Student: The target is a HIT domain-containing protein from Methanobacteriales: MIILAPDQRNLGTCVVALKRDEKELSRLKDEEWADFSQLVKKLESAMRKAFNSTHFNWGCLMNSAYQEDPPCPHLHWHFIPRYKNPVEFNGKIFDDPCFGKSTMYNRDPPIKLSSNFKTEIKKHILKYLKLKSGRDDKST

The starting binder is a nanobody: QLQLVESGGGLVQAGGSMRLSCAASGSISDEVMGWHRQAPGKQRELVAAIAYDFTRYDDSVKGRFTISRDNTKNTVYLQMNSLKVEDTAVYYCARKDGIFGGADYWGQGTQVTVSS

Backbone model:
């Protein structure tokens, strides 16, 4: 399951969530690893085509799941497109001021977009994901 | 500004069922929505969250509660089955800052009381 992140400081940032209720990366089934491998190929290709992304950060960090009280962990990955050059989309310019460094050093406020703007982002990504049948090719 | 109004709470016997509704003032089709609860003297805790067809549940309610939504009515539901006295709480509808994030907007809440 691919979900557009609420903070779009890096355009196209997503959360990839395992549909099965699993808490730990080491418990991922072999078929789920194979599905994830195919998802990685499709998602990175789509982002390069949609937004001219330079490279990508992937992280199975789980930090926010353990900030809930009680903790409610569920296996997911952060997917963060990185941009050497600014990109314009839907009348807005997005840049990556920490390009070449971790996004943790970005001190800018989160970029929360309207539902209409997020819909346009999703539509544009989906345009480049629609190459083959697959259960994990939808963004939210 | 999105507004959230909960309804459907009340008194129910243990083992019973209840359905909560959350009417939104605008489209929720692209939002992450959730239900949280706060029992007397306790902190507000996650019950369930939904983004499109993806759902997650607190361990204490798995198999008993179901979150769903109707995008044509801009409404989120919580179907609560096999209710226990420990499910007694004020239930809040929320818009979430991501499926694994906290809530950034809350409804007013609806009381659910489960009697033995």
């Amino acid at each position: 399951m691919i979900i557009l992140a609420p903070d779009q400081r890096n355009l196209g940032t997503c959360v990839v969530a395992l549909k099965r209720d699993e808490k730990e990366l080491s418990r991922l089934k072999d078929e789920e690893w194979a599905d994830f491998s195919q998802l990685v190929k499709k998602l990175e290709s789509a982002m390069r085509k949609a937004f001219n992304s330079t490279h990508f950060n992937w992280g199975c960090l789980m930090n926010s799941a353990y900030q809930e009280d009680p903790p409610c962990p569920h296996l997911h990955w952060h997917f963060i497109p990185r941009y050497k050059n600014p990109v314009e989309f839907n009348g807005k310019i997005f840049d990556d001021p920490c390009f070449g460094k971790s996004t943790m050093y970005n001190r800018d406020p989160p970029i929360k977009l309207s539902s209409n703007f997020k819909t346009e982002i999703k539509k544009h990504i989906l345009k480049y994901l629609k190459l083959k049948s697959g259960r994990d090719d939808k963004s939210t | 500004q999105l507004q959230l109004v909960e309804s459907g709470g009340g008194l129910v016997q243990a083992g019973g069922s209840m359905r909560l509704s959350c009417a939104a003032s605008g489209s929720i089709s692209d939002e992450v929505m959730g239900w949280h609860r706060q029992a007397p003297g306790k902190q507000r805790e996650l019950v369930a969250a939904i983004a499109y067809d993806f759902t997650r549940y607190d361990d204490s309610v798995k198999g008993r509660f179901t979150i769903s939504r109707d995008n044509t009515k801009n409404t989120v539901y919580l179907q609560m089955n096999s209710l226990k006295v420990e499910d007694t709480a004020v239930y809040y509808c929320a818009r979430k800052d991501g499926i694994f994030g906290g809530a950034d907007y809350w409804g007013q809440g609806t009381q659910v009381t489960v009697s033995s």

Where is the site?

Tutor: It takes in the target's N-terminal strand, strand residues Val15, Ala17 and His76, loops around Asp21 and from Glu68 to His74, and a helix bearing Lys118 and Lys122. All structures here are predictions, and each binding outcome is computed from them, not measured. Numbering runs sequentially along each chain, without an antibody scheme.

Student: What does A51Q+D97Q do, in CDR2 and CDR3?

Tutor: The starting binder has no reliable pose, so the partners of its Ala51 and Asp97 are unknown. Computed binding goes down. The variant cannot be placed reliably either, so contacts offer no explanation.

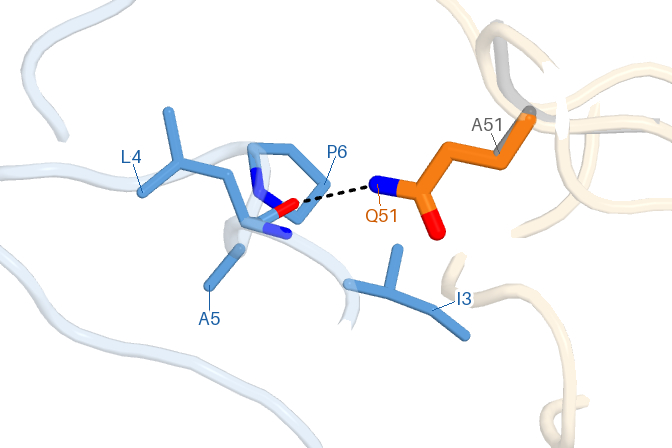
A51Q near target Ile3 and Leu4, with the old binder laid onto the new pose, the old side chain gray, the new one orange and target residues blue. In every panel, a dashed line is a polar contact in that particular model; a bond that most other predictions lack is treated as absent in the text.

Student: And D53E+K96R, in the same loops?

Tutor: Binder Asp53 and Lys96 likewise have no known partners. Predicted affinity decreases. Both edits preserve charge, but with the pose still uncertain, the cause is unclear.

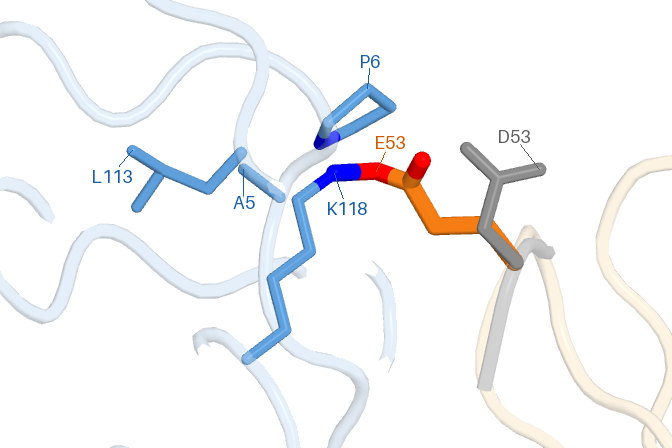
D53E near target Pro6, Leu113 and Lys118, with the old binder laid onto the new pose.

Student: What about Y52D+G102P?

Tutor: No contacts can be assigned to Tyr52 in CDR2 or Gly102 in CDR3. Computed binding goes up, making this the current lead. A credible pose appears, with binder Asp52 forming a salt bridge to target Lys122. Binder Pro102 has no lasting contact but may stiffen its loop. Either edit could be responsible.

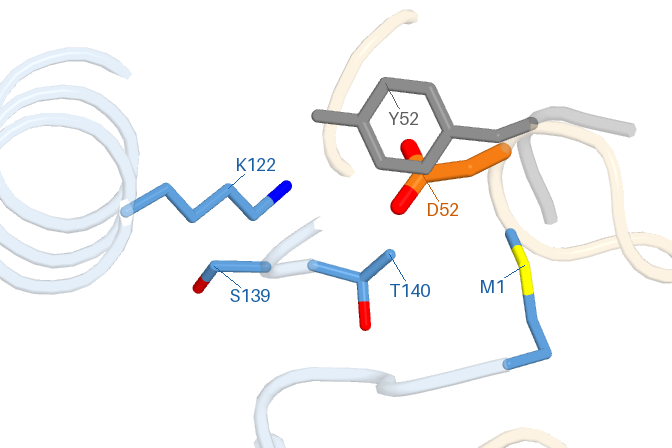
Y52D with target Met1 and Lys122.

Student: From that lead, how does D30Q+D58S fare?

Tutor: Asp30 in CDR1 rests against target Ser115 and Lys118, has a backbone hydrogen bond to Lys118, hydrogen-bonds to Thr119 and forms a salt bridge with Lys122. Asp58 in CDR2 grazes target Pro70 and Cys72. Predicted affinity increases, and both edits carry forward. Binder Gln30 keeps those hydrogen bonds and trades the salt bridge for packing and a hydrogen bond with target Lys122, while binder Ser58 just brushes target Cys72. A neutral amide may suffice because binder Asp52 already pairs with that lysine, though the edits' shares cannot be separated.

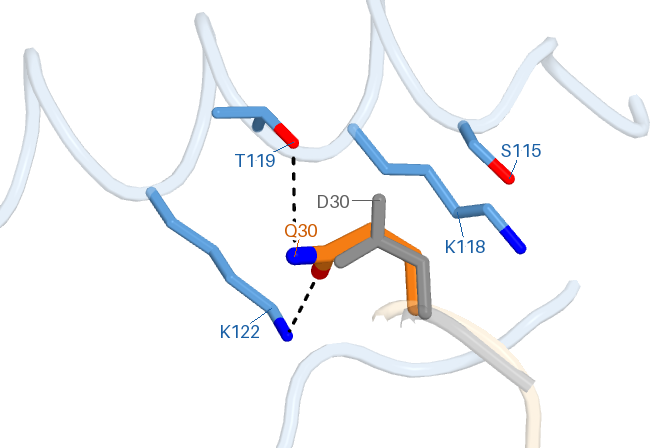
D30Q with target Ser115, Lys118, Thr119 and Lys122.

Student: What happens with A51Q+R56L, both in CDR2?

Tutor: Binder Ala51 hardly reaches target Ile3, while binder Arg56 has a salt bridge to target Glu68 and a hydrogen bond to the Cys72 backbone. Computed binding goes down. The new Gln51 lies against target Ile3 and hydrogen-bonds to the Leu4 backbone, and the new Leu56 meets target Cys72 and His74. Binder Ile99 loses its packing on target Ile3. Leucine cannot replace arginine's polar bonds, which may outweigh the added packing.

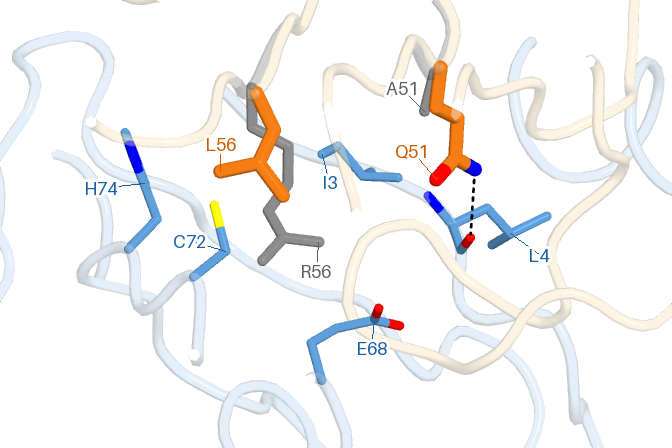
A51Q+R56L with target Ile3, Leu4, Glu68, Cys72 and His74.

Student: And F54V+D97Y?

Tutor: Phe54 in CDR2 nestles among target Met1, Ile3, Ala17 and His74, and binder Asp97 skims target Pro6 and Lys112. Predicted affinity decreases sharply. Valine retains only target Met1 and Ile3, and tyrosine grazes Pro6 and Asp7. The pose shifts, and target Glu68 pairs with binder Lys96 in place of Arg56. Valine is probably too short for the space the ring fills, although tyrosine may contribute.

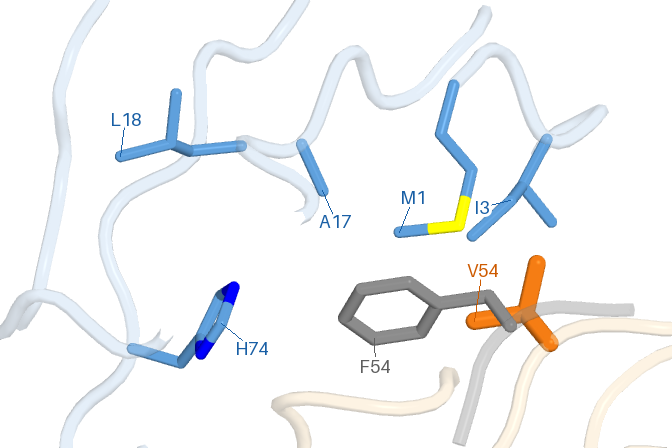
F54V with target Met1, Ile3, Ala17 and His74.

Student: A51M+G98Y enlarges two small residues. What follows?

Tutor: Binder Ala51 and CDR3's Gly98 lightly touch target Ile3 and Pro6, respectively. Computed binding goes down. Methionine packs against target Ile3 and tyrosine against Pro6 and Val15, but binder Gln30 loses its hold on target Lys122 and its backbone bond to Lys118. Bulk here may pull CDR1 away from the helix.

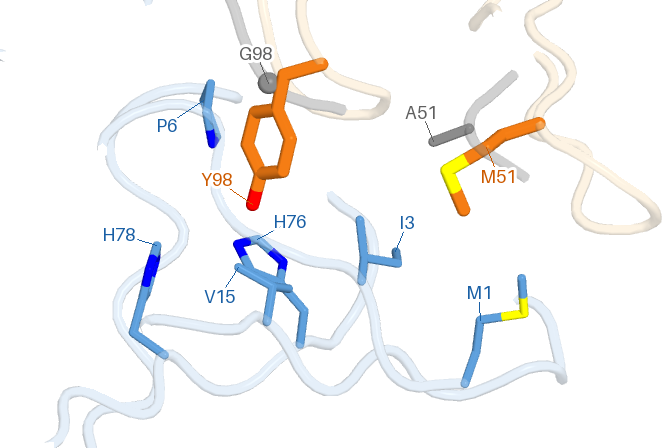
A51M+G98Y with target Ile3, Pro6 and Val15.

Student: What of Q30D+R56Y?

Tutor: Binder Gln30 holds the target helix, and binder Arg56 links to target Glu68 and Cys72. There is a large decrease in predicted affinity, and no dependable pose remains. Since an earlier lead docks with Asp30, losing the arginine is the likelier cause.

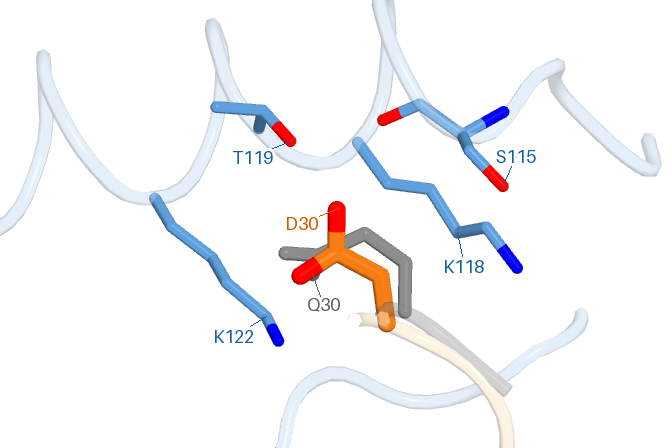
Q30D near target Lys118, Thr119 and Lys122, with the variant laid onto the earlier design's pose.

Student: How about D52R+S58D?

Tutor: Binder Asp52 pairs with target Lys122, and binder Ser58 brushes target Cys72. Computed binding goes down steeply, leaving the placement uncertain. Arginine would plausibly repel that lysine, whereas Asp58 is compatible with docking in an earlier lead.

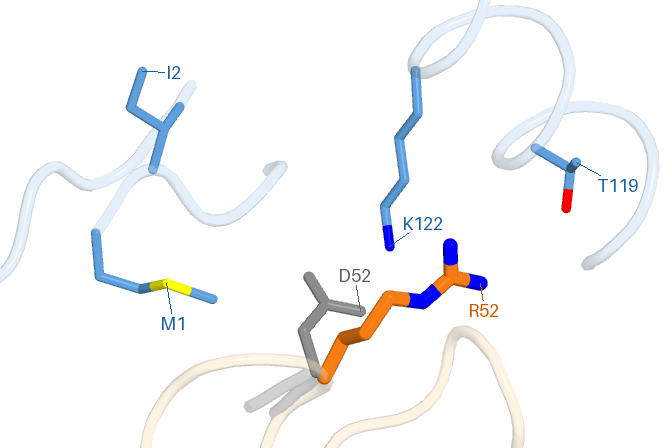
D52R near target Thr119 and Lys122, with the variant laid onto the earlier design's pose.

Student: What does F54Y+G98R change?

Tutor: Binder Phe54 sits against target Met1, Ile3, Ala17 and His74, and binder Gly98 grazes target Pro6. Predicted affinity decreases. Tyrosine keeps that packing except at His74, and arginine only skims target Pro6, Ser64 and Gln67. Binder Lys96 and Gly101 gain bonds to target Glu68, but binder Phe100 loses its backbone hydrogen bond to target Ser64. The added hydroxyl may fit this largely nonpolar patch poorly, or arginine may disturb CDR3.

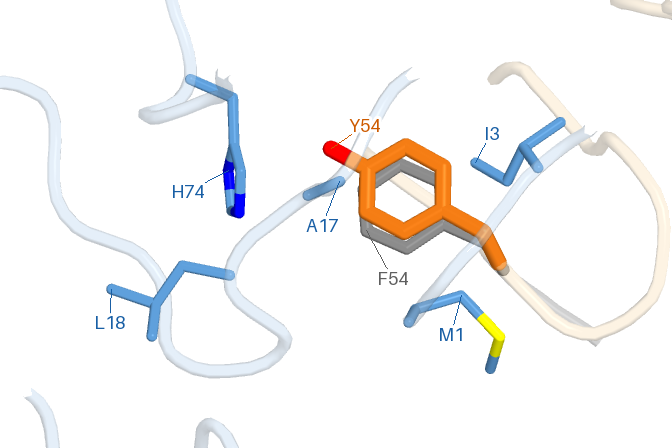
F54Y with target Met1, Ile3, Ala17 and His74.

Student: And Q30Y+F54R?

Tutor: Binder Gln30 hydrogen-bonds along the target helix, while Phe54 covers that nonpolar patch. Computed binding goes down a long way. No trustworthy pose emerges, so contacts cannot explain it, though burying a charge in place of the ring would probably be costly.

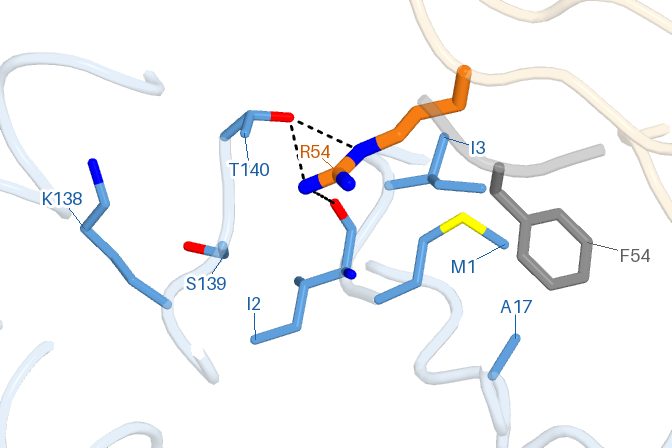
F54R with target Met1, Ile2, Ile3 and Ala17.

Student: What about Q30Y+F100Y?

Tutor: Binder Gln30 contacts target Ser115, Lys118, Thr119 and Lys122. Phe100 in CDR3 lies against target Val15, Ala17, His74 and His76, with its backbone bond to Ser64. Predicted affinity decreases greatly. Binder Tyr30 meets only target Thr119, and binder Tyr100 only target His74 and His76. Binder Lys62 and Ile99 also lose packing. Both the missing hydrogen bonds and the reduced nonpolar contact could matter.

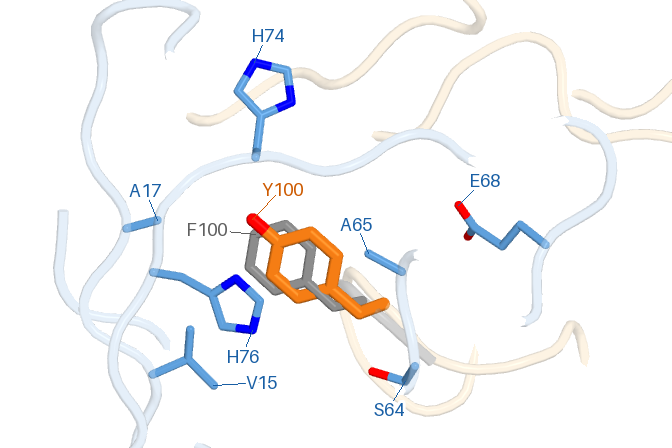
F100Y with target Val15, Ala17, Ser64, His74 and His76.

Student: How does A51F+D97I do?

Tutor: Binder Ala51 has marginal contact with target Ile3, as binder Asp97 does with target Pro6 and Lys112. Computed binding goes down. Phenylalanine presses against target Ile3 and Pro6, while isoleucine finds no stable partner. Binder Lys96 gains a salt bridge to target Glu68, but binder Gln30 loses its bonds to target Lys118 and Thr119, and binder Phe100 leaves target Val15. As with methionine, a large nonpolar group here may unsettle contacts elsewhere.

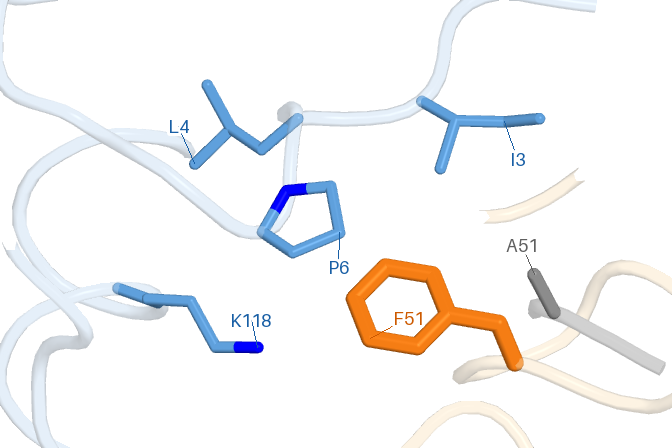
A51F with target Ile3, Leu4, Pro6 and Lys118.

Student: And R56P+K96R?

Tutor: Binder Arg56 bonds to target Glu68 and the Cys72 backbone, while binder Lys96 has no persistent contact. Predicted affinity decreases. Proline makes no lasting contact, and binder Arg96 takes over the salt bridge. Reaching Glu68 from CDR3 apparently does not compensate, perhaps because the backbone bond is gone or proline distorts CDR2.

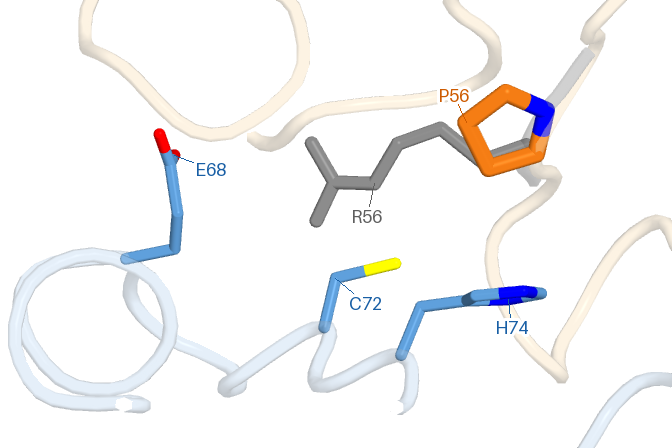
R56P with target Glu68, Cys72 and His74.

Student: Q30D+D52Y restores two starting residues. What happens?

Tutor: Binder Gln30 and Asp52 both engage target Lys122, by hydrogen bond and salt bridge respectively. Computed binding goes down. Binder Asp30 now supplies the salt bridge, while Tyr52 packs against the lysine and hydrogen-bonds to it. The amide at 30 with the acid at 52 seems the better arrangement, although a pose survives without it.

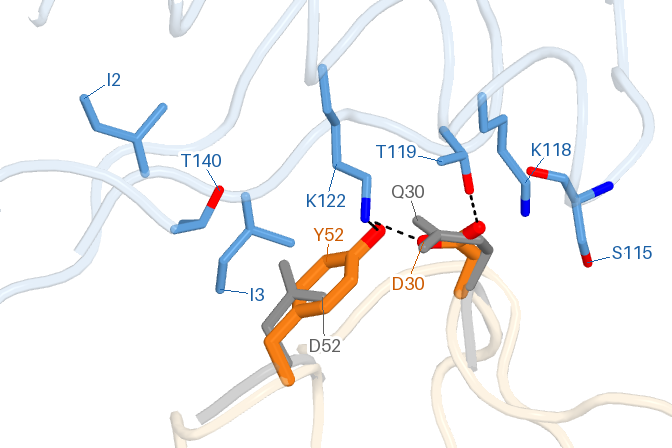
Q30D+D52Y with target Ser115, Lys118, Thr119 and Lys122.

Student: What about V32A+A51Q?

Tutor: Val32 in CDR1 has no regular target contact, and binder Ala51 grazes target Ile3. Predicted affinity increases, so this becomes the current lead. Binder Gln51 again packs against target Ile3 and hydrogen-bonds to the Leu4 backbone, while binder Ile99 lets go of Ile3. An amide suits an exposed strand backbone, yet A51Q also appears in two losing variants. Their partner edits may mask a benefit, or binder Ala32, which has no steady contact itself, may make room for glutamine.

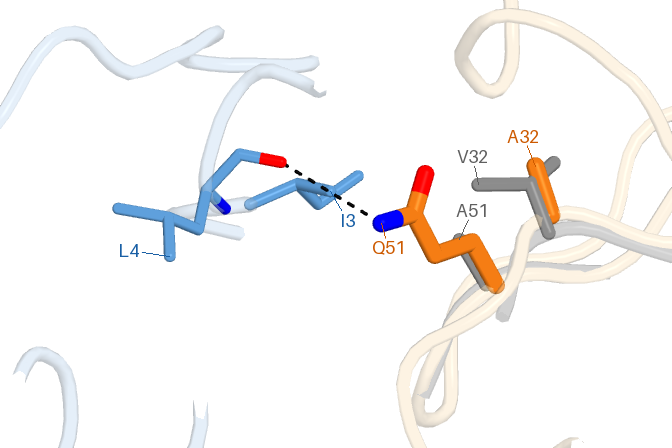
V32A+A51Q with target Ile3 and Leu4.

Student: From there, what does D53I+D97A do?

Tutor: Binder Asp53 brushes target Met1, and in this lead binder Asp97 forms a salt bridge with target Lys112. Computed binding goes down. Isoleucine packs against target Met1, but alanine only skims Pro6, and binder Gln30 and Lys62 lose packing on target Lys122 and Asp21, respectively. The lost charge pair probably contributes.

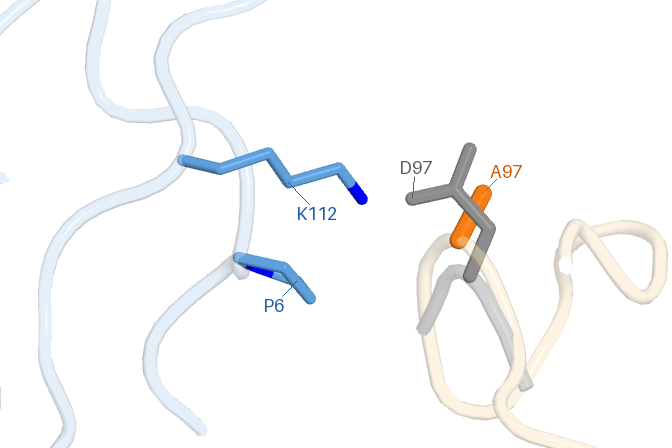
D97A with target Pro6 and Lys112.

Student: And D53W+F100N?

Tutor: Binder Asp53 lightly touches target Met1, while binder Phe100 covers target Val15, Ala17, His74 and His76. Predicted affinity decreases steeply. Tryptophan merely grazes target Thr140. Asparagine keeps the backbone bond to target Ser64 but packs only against His76. Losing the ring's nonpolar surface is the likely cost, though this pair does not isolate it.

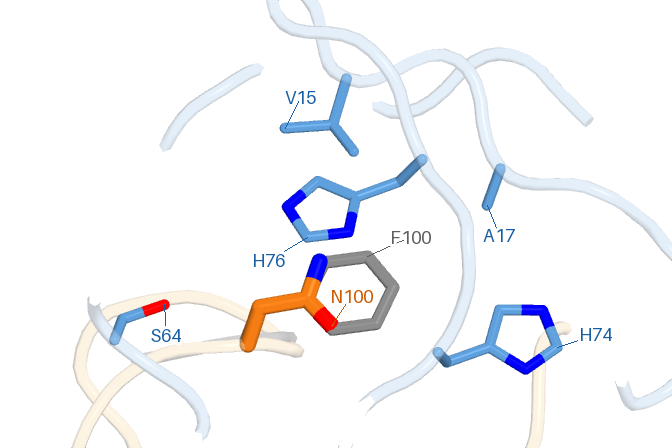
F100N with target Val15, Ala17, Ser64, His74 and His76.

Student: Which design is best overall?

Tutor: The one carrying D30Q+V32A+A51Q+Y52D+D58S+G102P. Its predicted affinity is far above the start's, and its interface is modelled with moderate confidence: QLQLVESGGGLVQAGGSMRLSCAASGSISQEAMGWHRQAPGKQRELVAAIQDDFTRYSDSVKGRFTISRDNTKNTVYLQMNSLKVEDTAVYYCARKDGIFGPADYWGQGTQVTVSS

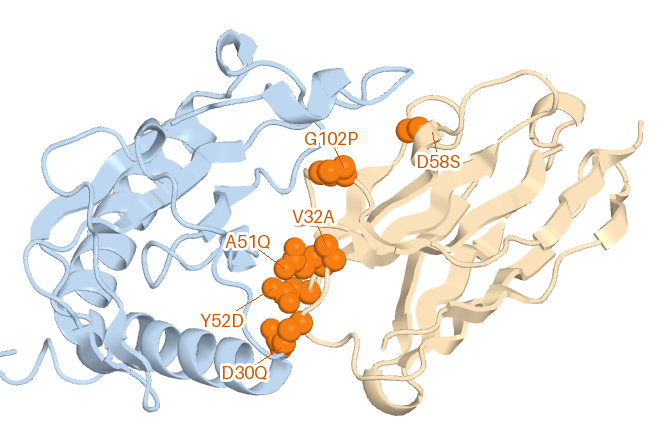
The final complex, with the target pale blue, the binder pale orange and side chains that differ from the start as orange spheres.

Student: So what does this target want from a binder?

Tutor: The predictions favor phenylalanine at binder positions 54 and 100, covering the target's strand surface from Met1 and Ile3 across Val15 and Ala17 to His74 and His76. Around that core they favor matched polar groups: binder Gln30 on the target helix, Gln51 at the target Leu4 backbone when accompanied by binder Ala32, acids at binder 52 and 97 facing target Lys122 and Lys112, and binder Arg56 reaching target Glu68 and Cys72. Framework Glu45, Leu46, Asp59 and Lys62 add contacts with target loops, and binder Glu31 pairs with target Lys118, though no variant tests these.

Because the edits come in pairs, individual preferences are inferences. The predictions disfavor smaller or more polar replacements for either phenylalanine, even tyrosine, along with removing binder Arg56, a positive charge at 52, tyrosine at 30, and bulky nonpolar groups at 51 that gain local packing while hydrogen bonds to the helix are lost.